The target is a deazaflavin-dependent oxidoreductase (nitroreductase family) from Nonomuraea.

Target sequence: MSNDLVITTVGRKTGRPRTTTHFYGEDRGHLVLVGPGSEAGPHLPGWYRDLMVNPDAEVRVDGRTLRVRAHTARGAERRQLWKKLVAREPVYQRYADAARGEIPVVVLEETA

Starting minibinder sequence: SKEELYEEFQRQMEKFIKYFIEDYEKLRKKGASRAQRRKLKRLYIRLMFMLIQDFQDDYEEEDD

In silico complex, binder last:
């Protein structure tokens, strides 16, 4: 699904909630975020930096509210997810083409 | 820095504008349906919204 996902992260500097909207994908029952910005650019995206400090977050998607724990896809995991995401939604390649480096691919795993 | 934030935002936005034009012309040449053209517009509006959101968050932090 190409619907929007709303994630609420813990602000890394303030401790206050930060809410952002993203495209998302699904893989093997997990939600996958891909957003603008770049790991190699002058600044990592704020939502991503929040998750690097506190990987626990809340998401609202398709009328559901979920608690999730994030991890950044690396290596083979990132390559496989990226290929799958771009195959389903070619606009993700436009994200990559605009970035100066690899854009973050973050897997959200629902927690109890 | 704020200057680096402006430059990166401008660069990304300019690329997205260019990409939209390219993709739109491809659809026009293929005789794409009204629904296909609307989907393209919505995708790019969402892309640009997320870029603006990210820029605004980073700029307001003024952390560097």
């Amino acid at each position: 699904m190409s619907n929007d996902l709303v994630i609420t992260t813990v602000g890394r500097k303030t401790g206050r909630p930060r809410t952002t909207t993203h495209f998302y994908g699904e893989d093997r029952g997990h939600l996958v975020l891909v957003g603008p910005g770049s790991e190699a650019g002058p600044h990592l995206p704020g939502w991503y930096r929040d998750l690097m400090v506190n990987p626990d977050a809340e998401v609202r998607v398709d009328g559901r509210t979920l608690r999730v724990r994030a991890h950044t896809a690396r290596g083979a995991e990132r390559r496989q997810l990226w290929k799958k995401l771009v195959a389903r939604e070619p606009v993700y390649q436009r994200y990559a083409d605009a970035a100066r480096g690899e854009i973050p691919v973050v897997v959200l795993e629902e927690t109890a | 820095s704020k200057e680096e934030l402006y430059e990166e935002f401008q660069r990304q936005m300019e690329k997205f504008i260019k990409y939209f034009i390219e993709d739109y012309e491809k659809l026009r040449k293929k005789g794409a349906s009204r629904a296909q053209r609307r989907k393209l517009k919505r995708l790019y509006i969402r892309l640009m919204f997320m870029l603006i959101q990210d820029f605004q968050d980073d700029y307001e932090e003024e952390d560097d």

All structures and binding changes described here are computational predictions, not experimental observations.

## Step 1: Positions 51 and 62

What happens if we mutate the binder's leucine 51 to isoleucine and glutamate 62 to methionine, both in helix 2?

Prediction: The pair is helpful, and this design becomes the parent for the next step. Neither old residue has a steady contact, whereas Ile51 rests against target Tyr95 and Met62 against target His43. Nonpolar contact with these rings may explain the gain, though either mutation could be responsible.

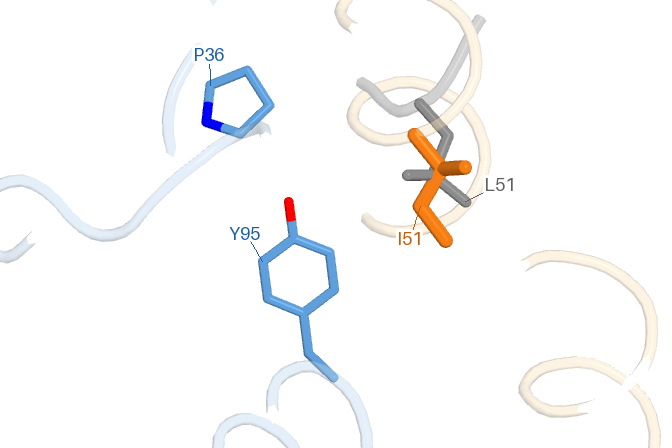
Leucine 51 to isoleucine, with the old side chain gray, the new one orange, and target Pro36 and Tyr95 blue. Throughout, dashed lines are the polar contacts of just the one model drawn; the description keeps to bonds found in a majority of the models.

## Step 2: Positions 39 and 43

Staying on helix 2, what do you expect from lysine 39 to arginine with leucine 43 to valine?

Prediction: This step is helpful, and both mutations are kept. Arg39 forms a salt bridge with target Glu89 that lysine does not make. Val43 stays against Glu89 but trades target Phe23 for Val91. The charge pair is a plausible benefit, but we cannot separate it from the repacking.

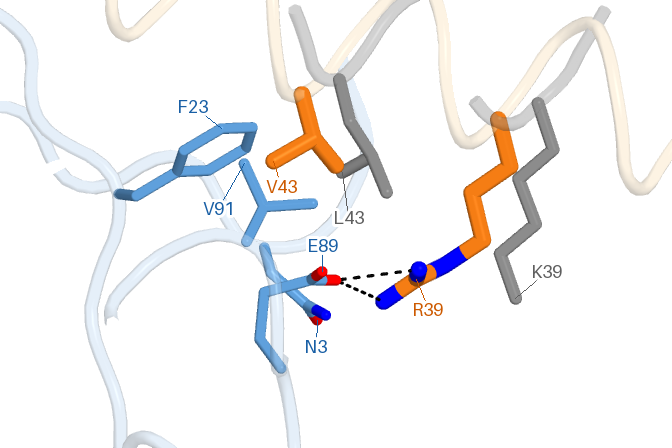
Lysine 39 to arginine and leucine 43 to valine, near target Phe23, Glu89 and Val91.

## Step 3: Positions 39, 47 and 54

How does helix 2 take arginine 39 to tyrosine, leucine 47 to tryptophan and aspartate 54 to valine?

Prediction: Together they are very harmful, so the parent stays. Tyr39 replaces the salt bridge to target Glu89 with a hydrogen bond and packing. Leu47 lies against target Val91 and Tyr95, while the bulkier tryptophan meets Arg94, Tyr95 and Ala98. Val54 loses the contact with target Pro45. Any of these could contribute.

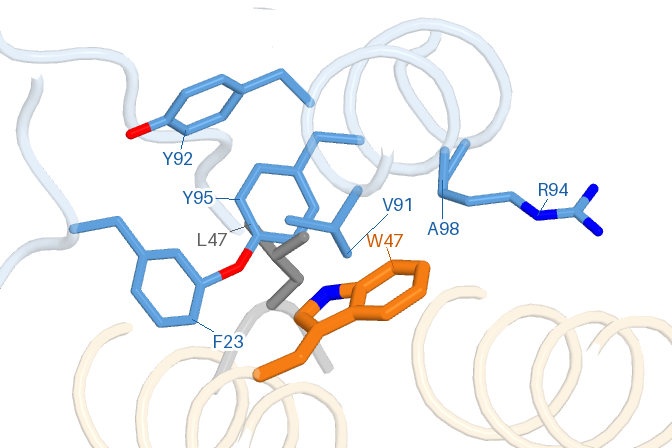
Leucine 47 to tryptophan, beside target Val91, Arg94, Tyr95 and Ala98.

## Step 4: Positions 11, 22 and 47

What about arginine 11 to alanine and glutamate 22 to proline in helix 1, plus leucine 47 to glycine?

Prediction: The combination is very harmful and is dropped. Ala11 removes a positive charge near target Arg100, but Pro22 gives up a salt bridge to target Arg94, and Gly47 has no side chain to lay against target Val91 and Tyr95. Proline and glycine may also destabilize the helices.

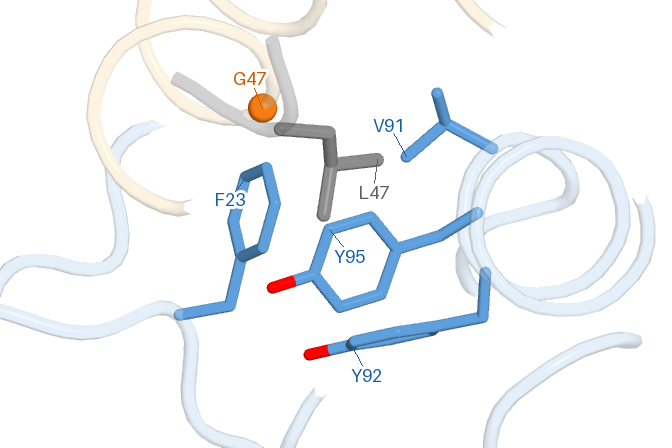
Leucine 47 to glycine, with target Phe23, Val91 and Tyr95.

## Step 5: Positions 43, 51 and 62

Suppose we return valine 43 to leucine, isoleucine 51 to leucine and methionine 62 to glutamate. What follows?

Prediction: Reverting is very harmful, and the parent stands. Leu43 regains target Phe23, but position 51 lets go of target Tyr95 and position 62 of target His43. Arg39 is still present, so it apparently cannot sustain the earlier gains alone.

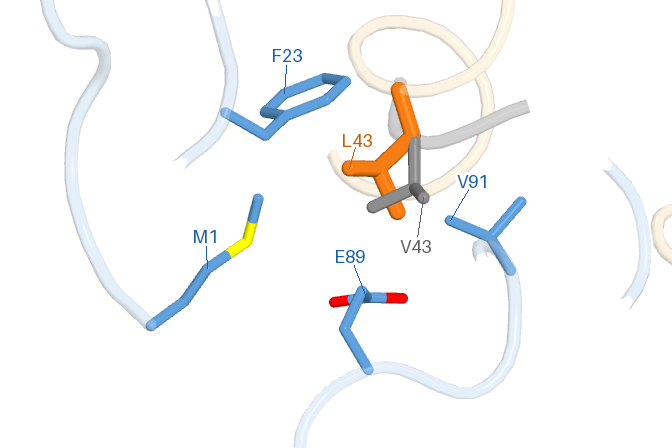
Valine 43 to leucine, near target Phe23, Glu89 and Val91.

## Step 6: Positions 16 and 62

How do two polar replacements fare, phenylalanine 16 to glutamine in helix 1 and methionine 62 to asparagine?

Prediction: They are harmless, leaving the design about level, and are not kept. Phe16 nestles among target Val91, Arg94, Tyr95 and Ala98. Glutamine instead hydrogen bonds to the Arg94 backbone, which may offset the lost packing. Asn62 only grazes target His43, suggesting that methionine's contact there is dispensable.

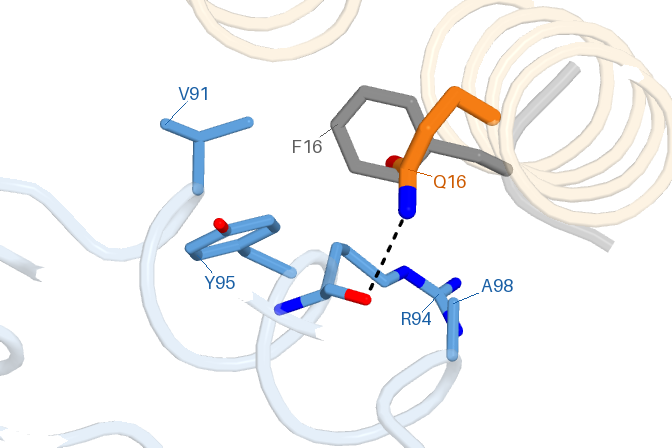
Phenylalanine 16 to glutamine, among target Val91, Arg94, Tyr95 and Ala98.

## Step 7: Position 46

What does a charge reversal in helix 2, arginine 46 to aspartate, do?

Prediction: It is harmful, so arginine stays. Both side chains touch target Phe23, but only arginine forms a salt bridge with target Asp4. Aspartate puts a negative charge near that acid, so this single mutation points to a preference for positive charge.

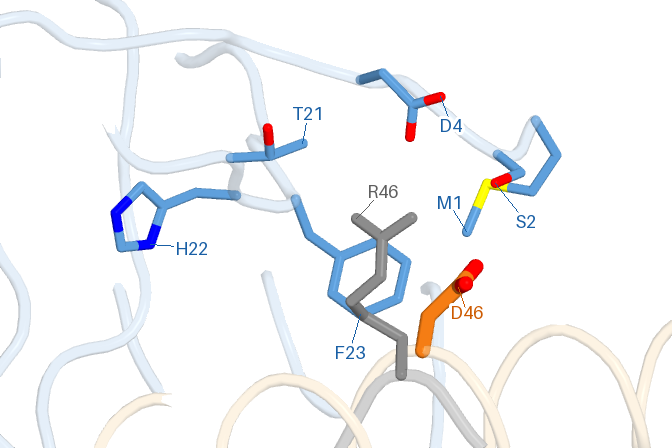
Arginine 46 to aspartate, near target Asp4, Thr21 and Phe23.

## Step 8: Positions 16, 40 and 50

Where do phenylalanine 16 to tyrosine, leucine 40 to methionine and methionine 50 to tryptophan take us?

Prediction: This set is very harmful and is discarded. In the parent, Phe16 is well packed, while Leu40 brushes target Val91 and Met50 brushes target Val34 and Tyr95. The mutant cannot be placed reliably on the target, so its contacts offer no explanation.

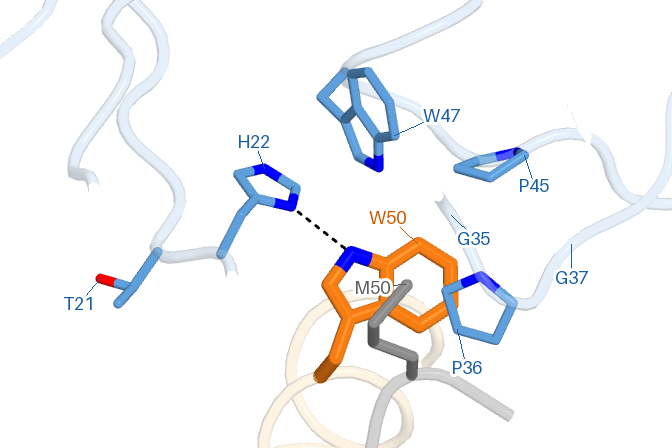
Methionine 50 to tryptophan, with target Thr21, His22, Pro36 and Pro45.

## Step 9: Position 44

What comes of removing a hydroxyl from helix 2, with tyrosine 44 to phenylalanine?

Prediction: The mutation is harmless but brings no clear gain, and the parent keeps tyrosine. Either ring lies against target Val91 and Arg94, so the hydroxyl seems to add little.

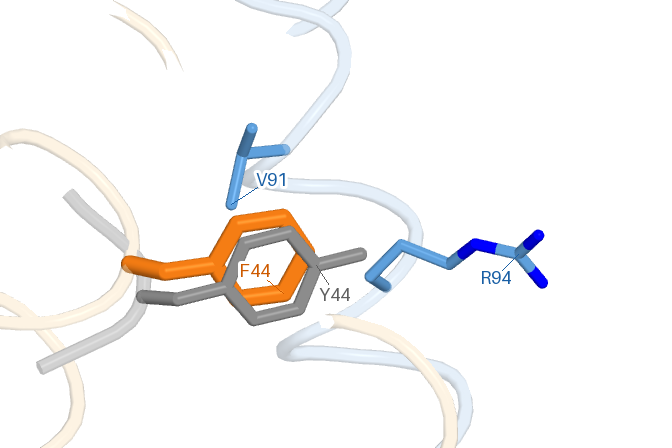
Tyrosine 44 to phenylalanine, beside target Val91 and Arg94.

## Step 10: Positions 12 and 50

How would you judge glutamine 12 to valine in helix 1 with methionine 50 to glutamate in helix 2?

Prediction: The pair is harmful and is not adopted. Unlike the loosely placed methionine, Glu50 meets target His22 and hydrogen bonds to target Tyr95 and the Phe23 backbone. However, Val12 hardly reaches target Ala98, where glutamine packs. Nearby, binder Lys15 and Phe16 also lose contacts, so the cost may lie along helix 1.

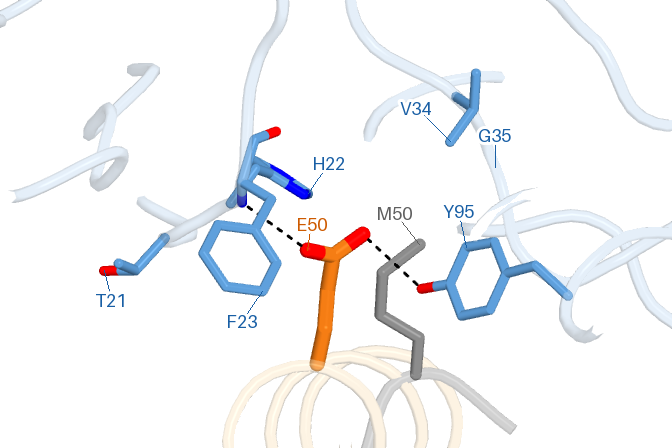
Methionine 50 to glutamate, near target His22, Phe23, Val34 and Tyr95.

## Step 11: Position 50

And what of methionine 50 to glutamate by itself?

Prediction: Alone it is helpful, giving a new parent. In place of methionine's glancing contacts, Glu50 hydrogen bonds to target His22, Tyr95 and the Phe23 backbone. A carboxylate seems to suit this cluster of polar groups. The comparison also identifies Val12 as the liability in the previous step.

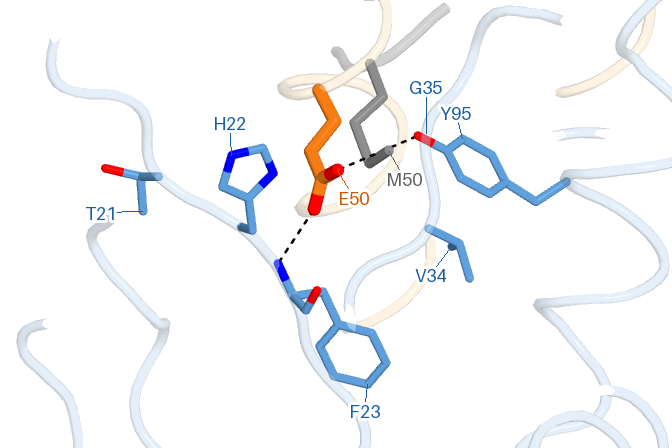
Methionine 50 to glutamate, among target Thr21, His22, Phe23 and Tyr95.

## Step 12: Positions 8 and 46

What if we mutate glutamate 8 to tryptophan, in helix 1, and arginine 46 to leucine?

Prediction: The result is very harmful, and neither is retained. Glu8 contacts target Pro42 and Arg100, whereas tryptophan lies against target His43. Leu46 still touches target Asp4 and Phe23, but loses the salt bridge to Asp4 and a hydrogen bond to the target's Thr21 backbone. That fits a preference for positive charge at 46, though Trp8 may share the blame.

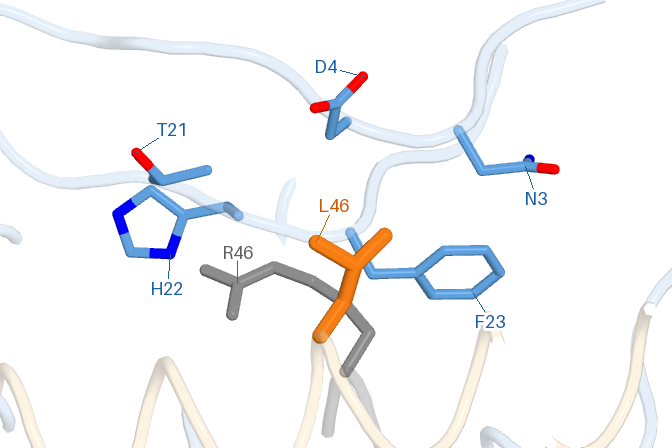
Arginine 46 to leucine, near target Asn3, Asp4, Thr21 and Phe23.

## Step 13: Position 12

How does a shorter polar side chain behave, as in glutamine 12 to serine?

Prediction: Serine is harmful, so glutamine remains. Gln12 rests on target Ala98 while hydrogen bonding to the backbone of target Pro36. Serine bonds to the Ala98 backbone instead. Since valine also does poorly, glutamine's length probably matters.

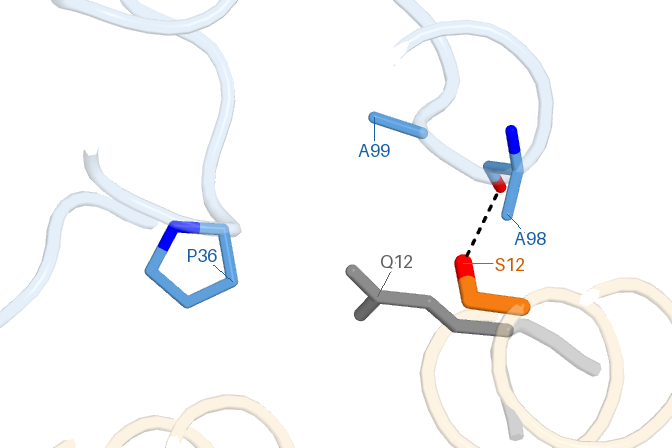
Glutamine 12 to serine, with target Pro36, Ala98 and Ala99.

## Step 14: Positions 50 and 54

What is your guess for glutamate 50 to aspartate with aspartate 54 to asparagine?

Prediction: The pair is harmless, roughly matching the parent, which stays. Asn54 preserves the packing against target Pro36 and Pro45. Asp50 loses glutamate's hydrogen bonds and only skims target His22, Phe23 and Tyr95. The contacts do not explain why this costs so little, which cautions against crediting those bonds alone for step 11.

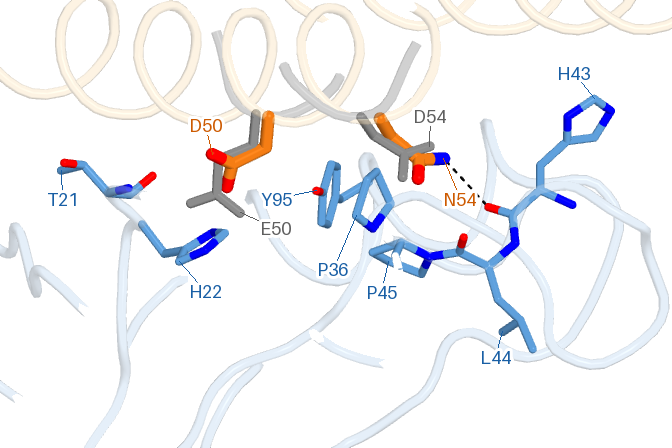
Glutamate 50 to aspartate and aspartate 54 to asparagine, near target His22, Pro36, Pro45 and Tyr95.

## Step 15: Positions 16 and 46

How does the design respond to phenylalanine 16 to tyrosine with arginine 46 to phenylalanine?

Prediction: This step is very harmful and is set aside. Tyr16 keeps target Tyr95 and Ala98 but loses Val91 and Arg94, and other helix 1 contacts rearrange. Phe46 touches target Asp4 and Phe23 without a salt bridge. Both the added hydroxyl and the missing charge are possible causes.

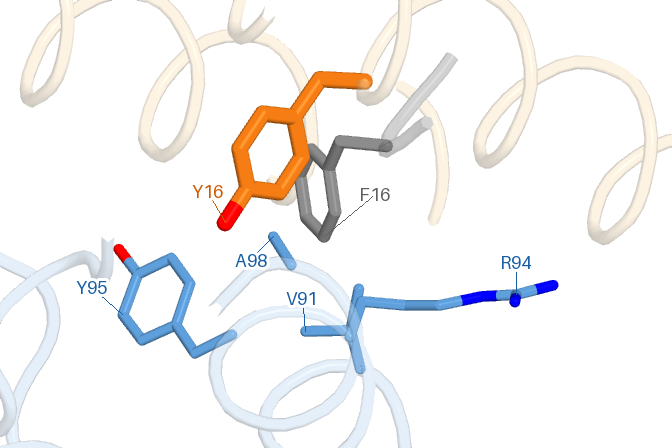
Phenylalanine 16 to tyrosine, beside target Val91, Arg94, Tyr95 and Ala98.

## Step 16: Positions 19, 29 and 46

What do tyrosine 19 to phenylalanine and lysine 29 to arginine, both in helix 1, do alongside arginine 46 to lysine?

Prediction: The trio is helpful and is carried forward. Phe19 covers target Arg94, Asp97 and Ala98 as tyrosine does, and neither residue at 29 has a steady target contact. Lys46 keeps the salt bridge to target Asp4 and the contact with Phe23, while its hydrogen bond moves from the backbone of target Thr21 to that of Ser2. These modest shifts do not reveal which mutation supplies the gain.

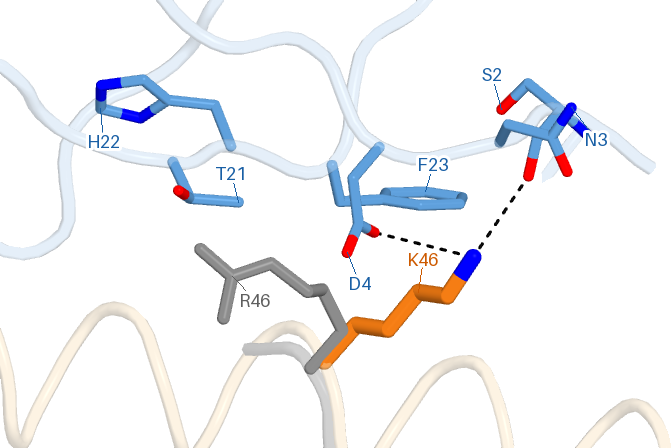
Arginine 46 to lysine, near target Ser2, Asp4, Thr21 and Phe23.

## What the target wants

The design from step 16 is the best overall. It is predicted to be far better than the start, with a confidently modelled interface, and its new residues are Phe19, Arg29, Arg39, Val43, Lys46, Glu50, Ile51 and Met62.

Final sequence: SKEELYEEFQRQMEKFIKFFIEDYEKLRRKGASRAQRRRLKRVYIKLMFEIIQDFQDDYEEMDD

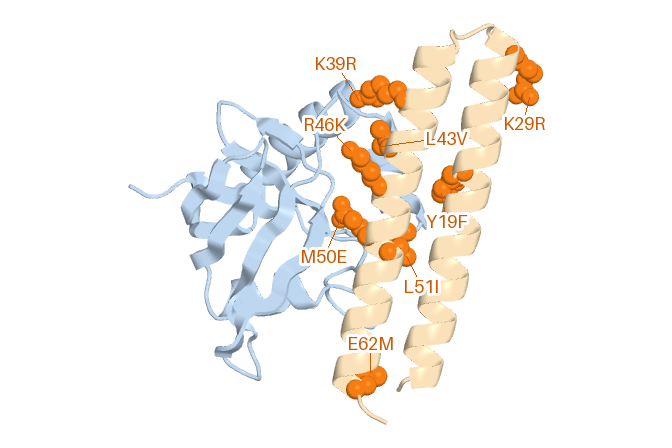
The final complex, with the target pale blue, the binder pale orange and side chains that differ from the start as orange spheres.

The predictions favor a largely nonpolar face over target Phe23 and the helical stretch from Val91 to Ala98. The binder supplies rings at 16, 19 and 44 and aliphatic side chains at 43, 47 and 51. There is some latitude: either ring serves at 44, and glutamine is tolerated at 16 alongside Asn62.

Among polar residues, the predictions favor a positive side chain at binder position 46 facing target Asp4, a long glutamine at 12 reaching target Pro36 and Ala98, and an acid at 50 near target His22 and Tyr95. The favored design also pairs binder Arg39 with target Glu89, and binder acids with target Arg12, Arg18, Arg49, Arg94 and Arg100.

The clearest things to avoid are aspartate at binder position 46 and valine or serine at 12. The predictions also disfavor combinations containing a nonpolar residue at 46, glycine or tryptophan at 47, tyrosine at 16, proline at 22, or tryptophan at 8 or 50, though none of these is tested alone.